The target here is a stretch of RNA 3'-terminal-phosphate cyclase (ATP) from Pseudomonadota, an enzyme that turns the 3'-phosphate at the end of an RNA into a cyclic phosphate. The binder is a 77-residue minibinder, mostly helical.

Target sequence: MIRIDGSFGEGGGQIVRTALALSCITGKSFEIYNIRKGRKKPGLRPQHLTGVRAAKAISGAVVKGDALDSTKLSFSPGKVRGGNIASMYRS
Starting binder: NEILVILFGDLPGDKQSKALELFDKMVEKVQKKQKKRKPPSKKERIKDFLKIIIKVMKRMGVSPGSIRVAKQFLKEL

In silico complex, binder last:
Amino acid sequence: MIRIDGSFGEGGGQIVRTALALSCITGKSFEIYNIRKGRKKPGLRPQHLTGVRAAKAISGAVVKGDALDSTKLSFSPGKVRGGNIASMYRS
Amino acid sequence: NEILVILFGDLPGDKQSKALELFDKMVEKVQKKQKKRKPPSKKERIKDFLKIIIKVMKRMGVSPGSIRVAKQFLKEL
């Protein structure tokens, strides 16, 4: 389980997007906390939830904290999904 | 592809297109090298993709927090 401080650096939504994308590619689970803690509207915004739903659909993930304004998110890609994400890049 | 769209979703449309194009070019270079050697393992392909993704993120000016996250995933492989 990879643990991510969502407030590091700019503490923006790109940290969440990066964690989602790379989790799908690697199959590694992550937990992110302090999501956008220093922003005017902290936590997950609608556009971030759209990203979570897309990543869940691609990977079959078990997800916790995928709610508006949540400052914590747990994402565990499914191991029973057909096909390997890396093999999807073969021509 | 859908995963890269998630990754670069905050970029303006023209920069998102540049990021995807740059990624494709770098993948092509890696694949040319692999044709001269034994086929890479699944793990090696994933590592190569992450390294390329980090390079693209840096060139697109993606935040330091996101680069740190990408390096964490690479380390866990």

The starting design laid three of its helices against the target. In helix 1, the binder's I3, I6 and L7 covered a greasy patch that includes the target's A21, I25, A54 and I58. Helix 3 added I46, L50, I53 and M57 along the target's L22, T26 and T18. Helix 4 finished the job with F73, which sat among the target's I2, A19, L22 and F30. Polar contacts lay toward one edge, where the binder's D10 formed a salt bridge with the target's R17. One spot looked awkward: the binder's R45 sat close to the target's R90, positive against positive. Every structure and every binding effect described here was computed from models, not measured at the bench.

The first mutant carried two replacements, I6K in helix 1 and L50M in helix 3. Put simply, I6K/L50M was predicted to make this binder stick to the target about as well as before, so the parent sequence stayed as it was. I6 had packed against the target's A54 and A55, with its backbone hydrogen-bonded to R17. K6 kept only a light touch on R17. M50 held on to T26 and exchanged I25 for L22. On contacts alone, the lysine looks like a loss, and they don't explain why the prediction stayed level.

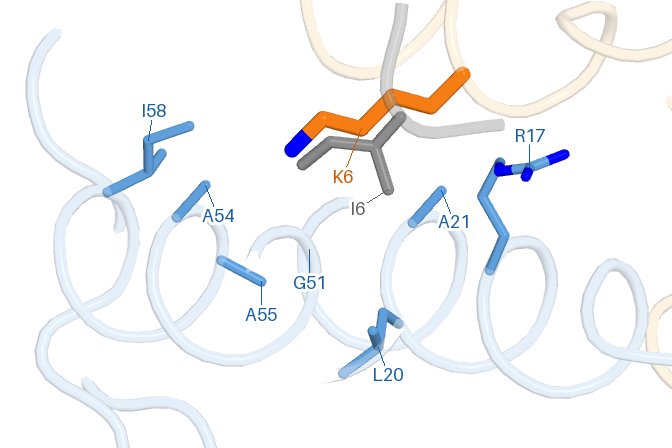
Close-up of I6K, with the old side chain in gray, the new one in orange and the target's residues, including R17, A54 and A55, in blue. Only one of the repeated predictions is pictured each time, with dashes for its possible hydrogen bonds; only those that persist from model to model count as bonds in the text.

The next mutant returned to position 6 with I6T and added M57I in helix 3. Binding with I6T/M57I was predicted to worsen, and neither replacement was kept. T6 made only slight contact with the target's R17 and G51, losing the alanines that I6 had covered. I57 just grazed T18, where M57 had packed properly. The smaller side chains probably left less nonpolar contact, but I6K gave up the same alanines without a predicted penalty, so position 6 can't be blamed on its own.

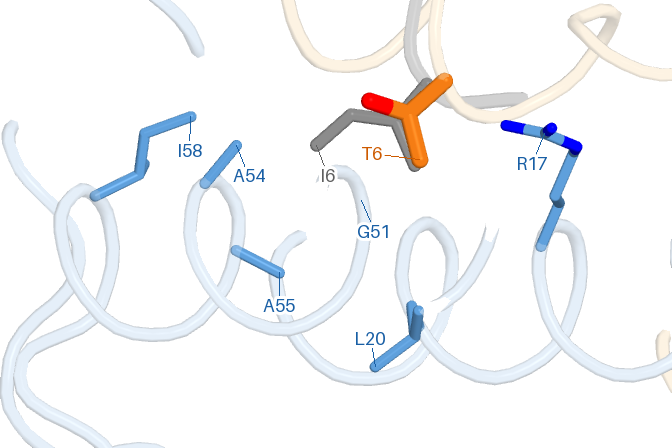
Close-up of I6T, with the target's R17, G51, A54 and A55.

R45M in helix 3 was then paired with V62M, in the loop before helix 4. The predicted affinity of the binder for the target following R45M/V62M, with the parent sequence as reference, increased by a wide margin, and this mutant became the new parent. R45 had been facing the like charge of the target's R90; M45 packed on Y89 instead. M62 rested on Q14, just as V62 had. Nearby, D10 traded its salt bridge with R17 for a hydrogen bond to Q14. Removing the charge clash likely helped, though the two replacements were never separated.

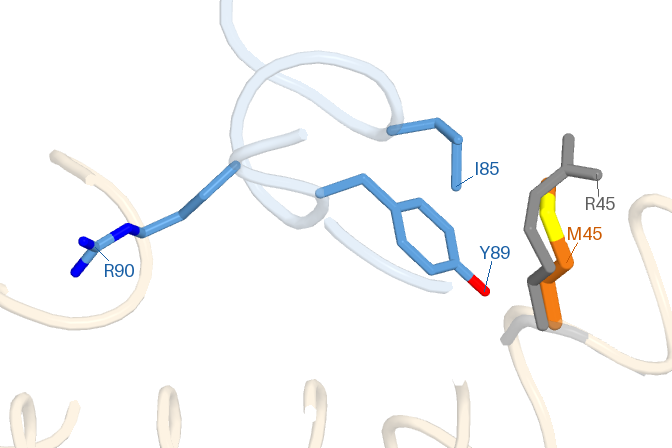
Close-up of R45M, with the target's I85, Y89 and R90.

Two aromatic-for-aliphatic questions came next: L7F in helix 1, which adds a ring, and F49M in helix 3, which removes one. If edited by L7F/F49M, this binder was expected to bind the target far less strongly, so the parent sequence stood. Oddly, the contacts looked fine. F7 kept the target's T18 and A21 and gained L22, while M49 kept M88 and Y89 and gained I85. The list of contacts doesn't account for the drop; one possibility is that the bulkier ring was a poor fit where leucine had been.

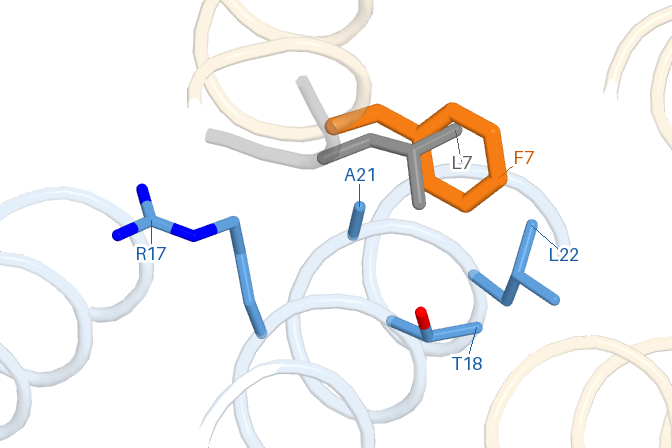
Close-up of L7F, with the target's T18, A21 and L22.

F49R and F73L removed two rings at once, from helices 3 and 4. Introducing F49R/F73L into the binder decreased its predicted affinity for the target, and the pair was dropped. F49 had packed on the target's M88 and Y89; R49 offered only a side-chain hydrogen bond to the backbone of Y89. L73 still reached I2, L22 and K28 but let go of A19, S23 and F30. The likely cost was nonpolar contact, though how it divided between the two positions is unknown.

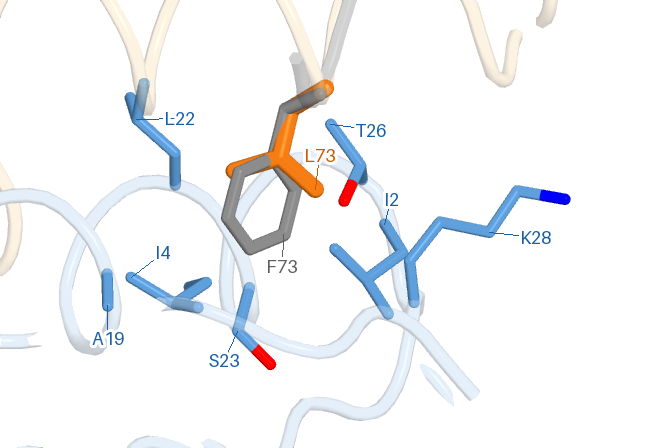
Close-up of F73L, with the target's I2, A19, L22 and K28.

Attention moved to the loop after helix 1, with G9E and D10L side by side. Put simply, G9E/D10L was predicted to make this binder stick to the target much less tightly, and the parent sequence was retained. E9 did form a salt bridge with the target's R17, where G9 had made only slight contact. L10 still packed on Q14 and R17, but the hydrogen bond from D10 to Q14 was gone, since a leucine side chain can't make one. That loss may have mattered more than the new salt bridge.

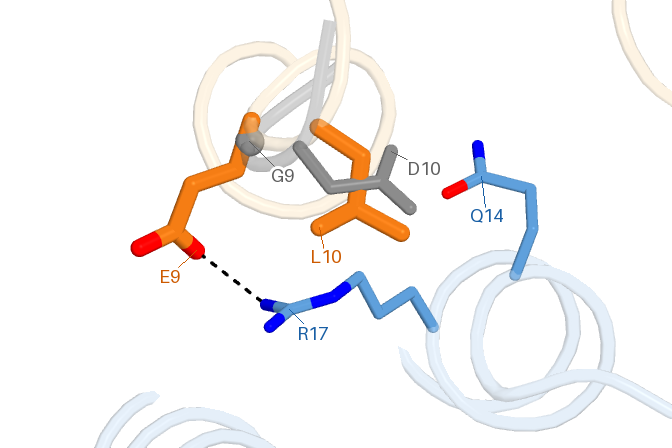
Close-up of G9E and D10L, with the target's Q14 and R17.

K42G in helix 3 and S63E in the loop before helix 4 formed the next mutant. Binding with K42G/S63E was predicted to hold at about the same level, and the parent sequence was not replaced. K42 had only brushed the target's I85, and G42 touched nothing steadily. S63 had hydrogen-bonded through its side chain to E10 and Q14; E63 kept the packing and its backbone bond to Q14 but put a negative charge beside E10. New hydrogen bonds from the binder's S66 to Q14 and I15 may have made up the difference.

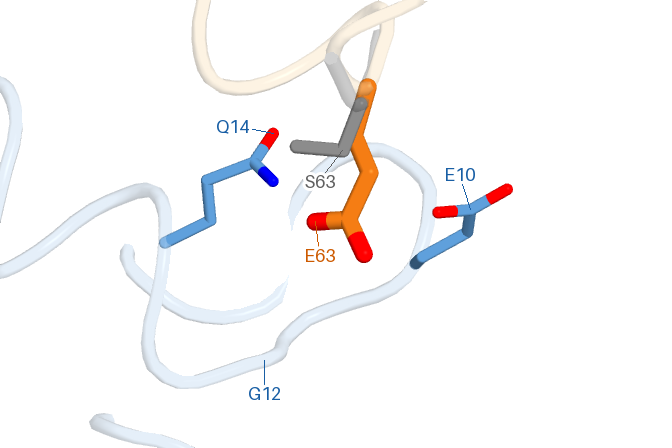
Close-up of S63E, with the target's E10 and Q14.

Position 10 came up again as D10P, together with L77F at the binder's far end. The predicted affinity of the binder for the target following D10P/L77F, with the parent sequence as reference, decreased, and neither replacement was carried forward. P10 still packed on the target's R17 but lost Q14 altogether, both the packing and the hydrogen bond. F77 stayed on T26, as L77 had. The missing polar contact at Q14 is a plausible reason, although L77F can't be ruled out.

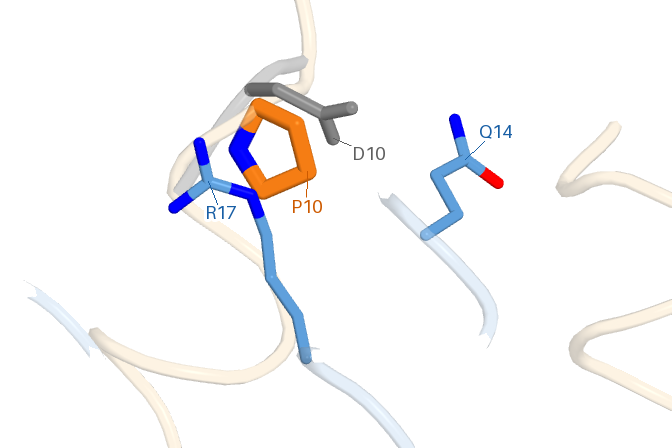
Close-up of D10P, with the target's Q14 and R17.

P64Y, at the start of helix 4, was joined by another change at the end of the chain, L77N. If edited by P64Y/L77N, this binder was expected to bind the target less strongly, so the parent sequence continued unchanged. Y64 packed on the target's F8, an improvement on the faint contact P64 had made with F8 and E10. N77 hardly met T26 and K28, where L77 had packed on T26. Swapping a greasy side chain for a polar one may have cost more than the new ring gave.

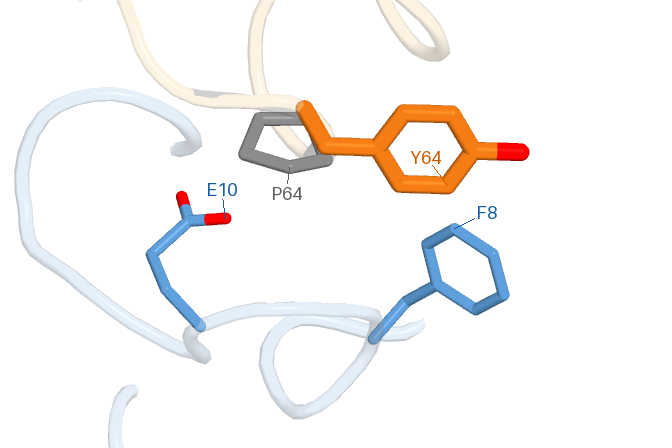
Close-up of P64Y, with the target's F8 and E10.

The following mutant made two small changes: F23Y in helix 2, which adds a hydroxyl, and S66A in helix 4, which removes one. Introducing F23Y/S66A into the binder greatly increased its predicted affinity for the target, and it became the parent sequence from here on. F23 had only skimmed the target's M88. Y23 packed on M88 and S91, and its side chain hydrogen-bonded to the backbone of M88. A66 packed on Q14 just as S66 had. The binder's N1 also gained hydrogen bonds to R90 and S91. Tyrosine's extra polar group probably contributed, but the pair was never split.

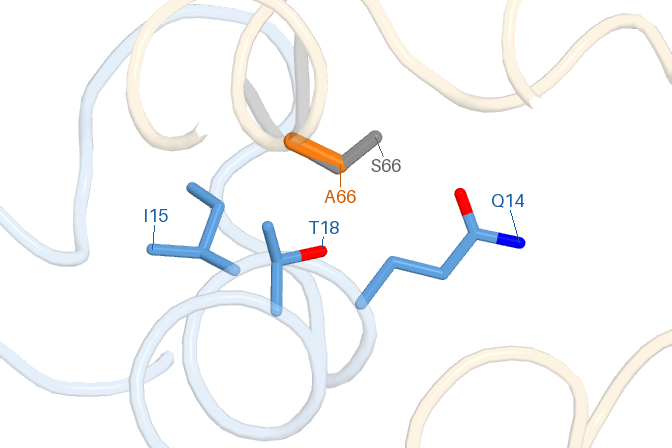
Close-up of S66A, with the target's Q14, I15 and T18.

Q31R in helix 2 and G65A in helix 4 were tried on this new parent. Put simply, Q31R/G65A was predicted to make this binder stick to the target about as tightly as before, and the parent sequence stayed. R31 packed on the target's Y89, exactly where Q31 had. A65 gave up a backbone hydrogen bond to E10 and packed on F8 and I15 instead. The exchange of one polar contact for two nonpolar ones may have come out even.

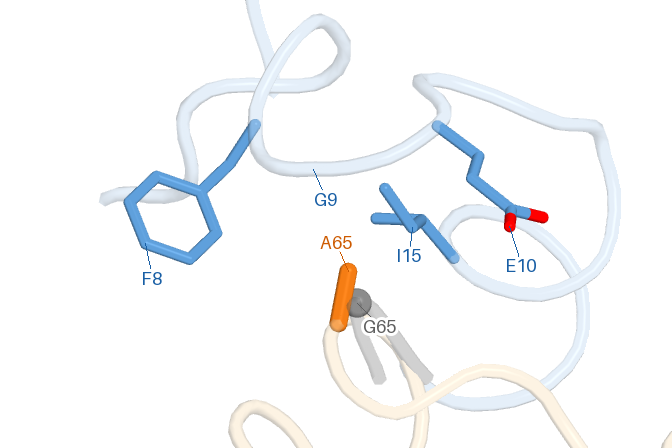
Close-up of G65A, with the target's F8, E10 and I15.

D10S brought another side chain to the loop, alongside K42L in helix 3. Binding with D10S/K42L was predicted to hold roughly steady, so neither replacement was adopted. S10 kept the hydrogen bond to the target's Q14 and the packing on R17, losing only its packing on Q14. L42 sat on I85, as K42 had. Serine is smaller than aspartate and uncharged, but it is still polar, which may be what this spot needs.

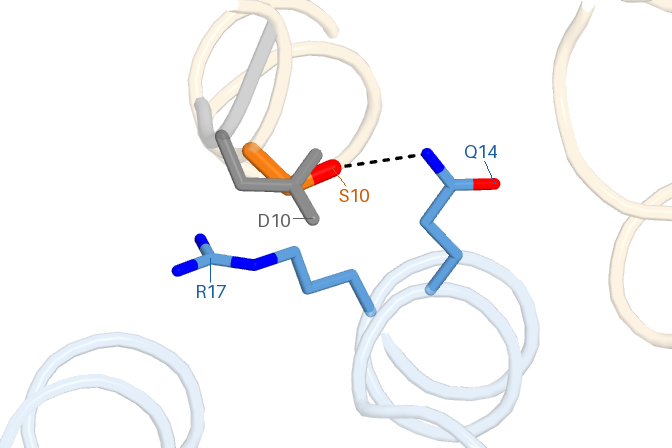
Close-up of D10S, with the target's Q14 and R17.

L7W placed a still larger ring in helix 1, and G65K put a charge in helix 4. The predicted affinity of the binder for the target following L7W/G65K, with the parent sequence as reference, decreased sharply, and the mutant was discarded. W7 packed on the target's T18, A21 and L22 and even hydrogen-bonded to T18. K65 bonded to the backbone of F8 and packed on I15. Against those gains, N1 lost its hydrogen bonds to S87, R90 and S91. Tryptophan's size may have been the trouble, as with L7F, though each time another replacement came along.

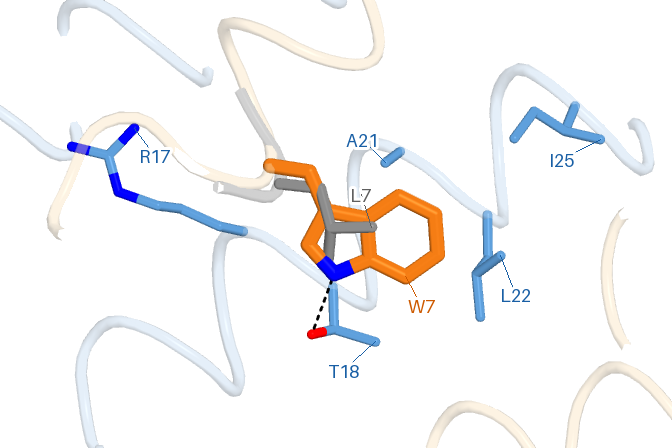
Close-up of L7W, with the target's T18, A21 and L22.

E2P, near the start of helix 1, was combined with Q31R. If edited by E2P/Q31R, this binder was expected to bind the target about as strongly, and the parent sequence was left alone. P2 packed on the target's I58 as E2 had, and R31 again took Q31's place on Y89. With both main contacts preserved, a level result is unsurprising.

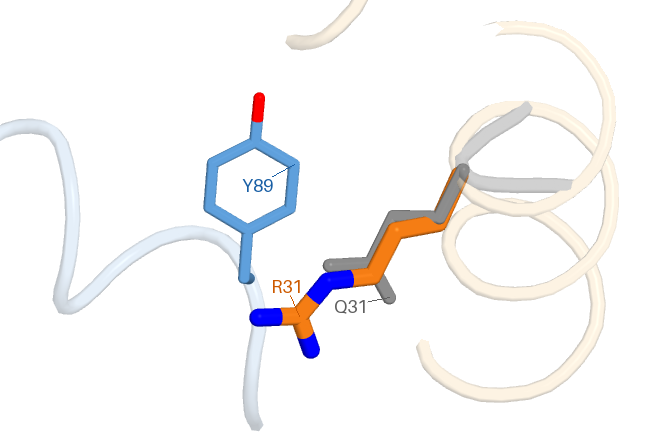
Close-up of Q31R, with the target's Y89.

Q16E in helix 2 was paired with G65A. Introducing Q16E/G65A into the binder left its predicted affinity for the target about the same, and the parent sequence did not change. Position 16 had no steady contact with the target before or after. A65 once more gave up its backbone bond to E10 for packing on F8 and I15. Elsewhere, D10 swapped its contacts with Q14 for a salt bridge with R17, perhaps a fair trade.

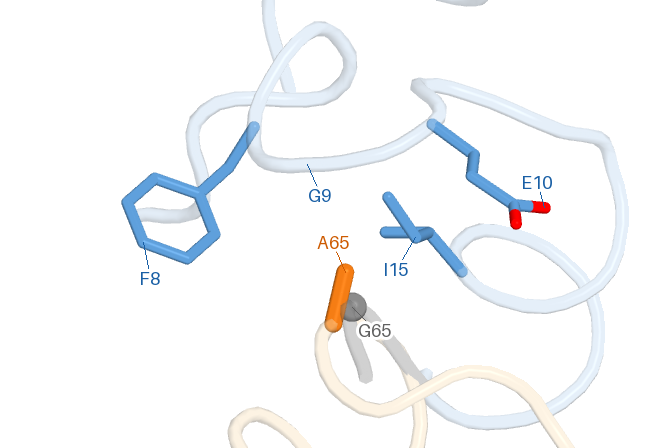
Close-up of G65A beside Q16E, with the target's F8, E10 and I15.

D10S then appeared with Q31R. Put simply, D10S/Q31R was predicted to make this binder stick to the target about as well as before, so it was not carried forward. S10 again kept its hydrogen bond to the target's Q14 and its packing on R17, and R31 still lay on Y89. The backbone bond from I6 to R17 disappeared, with no clear predicted cost.

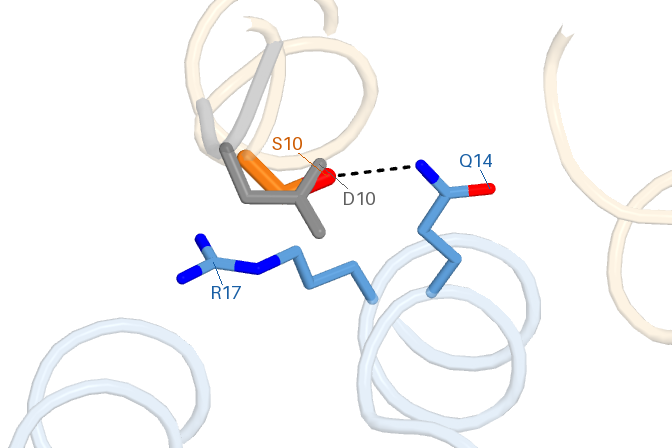
Close-up of D10S beside Q31R, with the target's Q14 and R17.

That leaves the parent sequence set by F23Y/S66A as the best design overall. It differs from the start by R45M, V62M, F23Y and S66A, and its predicted binding is far stronger.

Final binder: NEILVILFGDLPGDKQSKALELYDKMVEKVQKKQKKRKPPSKKEMIKDFLKIIIKVMKRMGMSPGAIRVAKQFLKEL

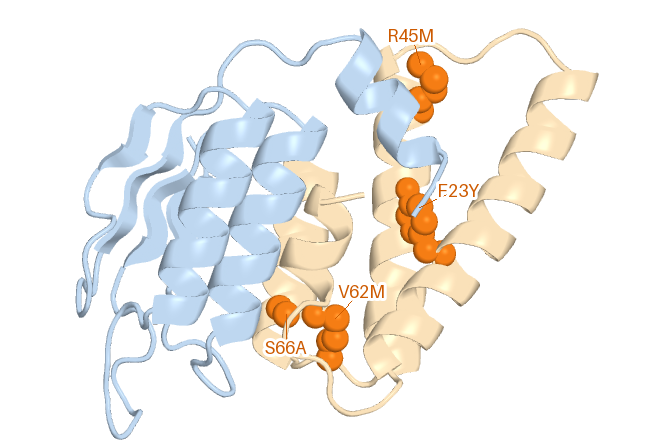
The whole final complex, with the target in pale blue, the binder in pale orange and the side chains that differ from the start as orange spheres.

What does this target want from a binder? The predictions favor a greasy core with a few well-placed polar contacts around it. In helix 1, I3 and L7 cover the target's A21 and its neighbors. Leucine looks like the right size at 7, since both mutants with a larger ring there fared far worse, although each carried a second change. Position 6 is less settled: lysine was tolerated, while threonine came with a loss.

Across helices 3 and 4, the predictions favor keeping F49 on M88 and Y89, and F73 in its pocket of nonpolar residues. Leucine at 77 also seems worth keeping, with the caution that neither of its replacements was tried alone. Near R90, a positive charge is best avoided; methionine at 45 packs on Y89 instead.

At the polar edge, position 10 favors a side chain that can hydrogen-bond to Q14. Aspartate and serine both served, while leucine and proline appeared only in weaker mutants. At the other end, Y23 and N1 hold the stretch from S87 to S91 with a mix of packing and hydrogen bonds, a pattern found in the best design. Positions 31 and 65 seem more forgiving: arginine at 31 and alanine at 65 changed little in any pairing tried.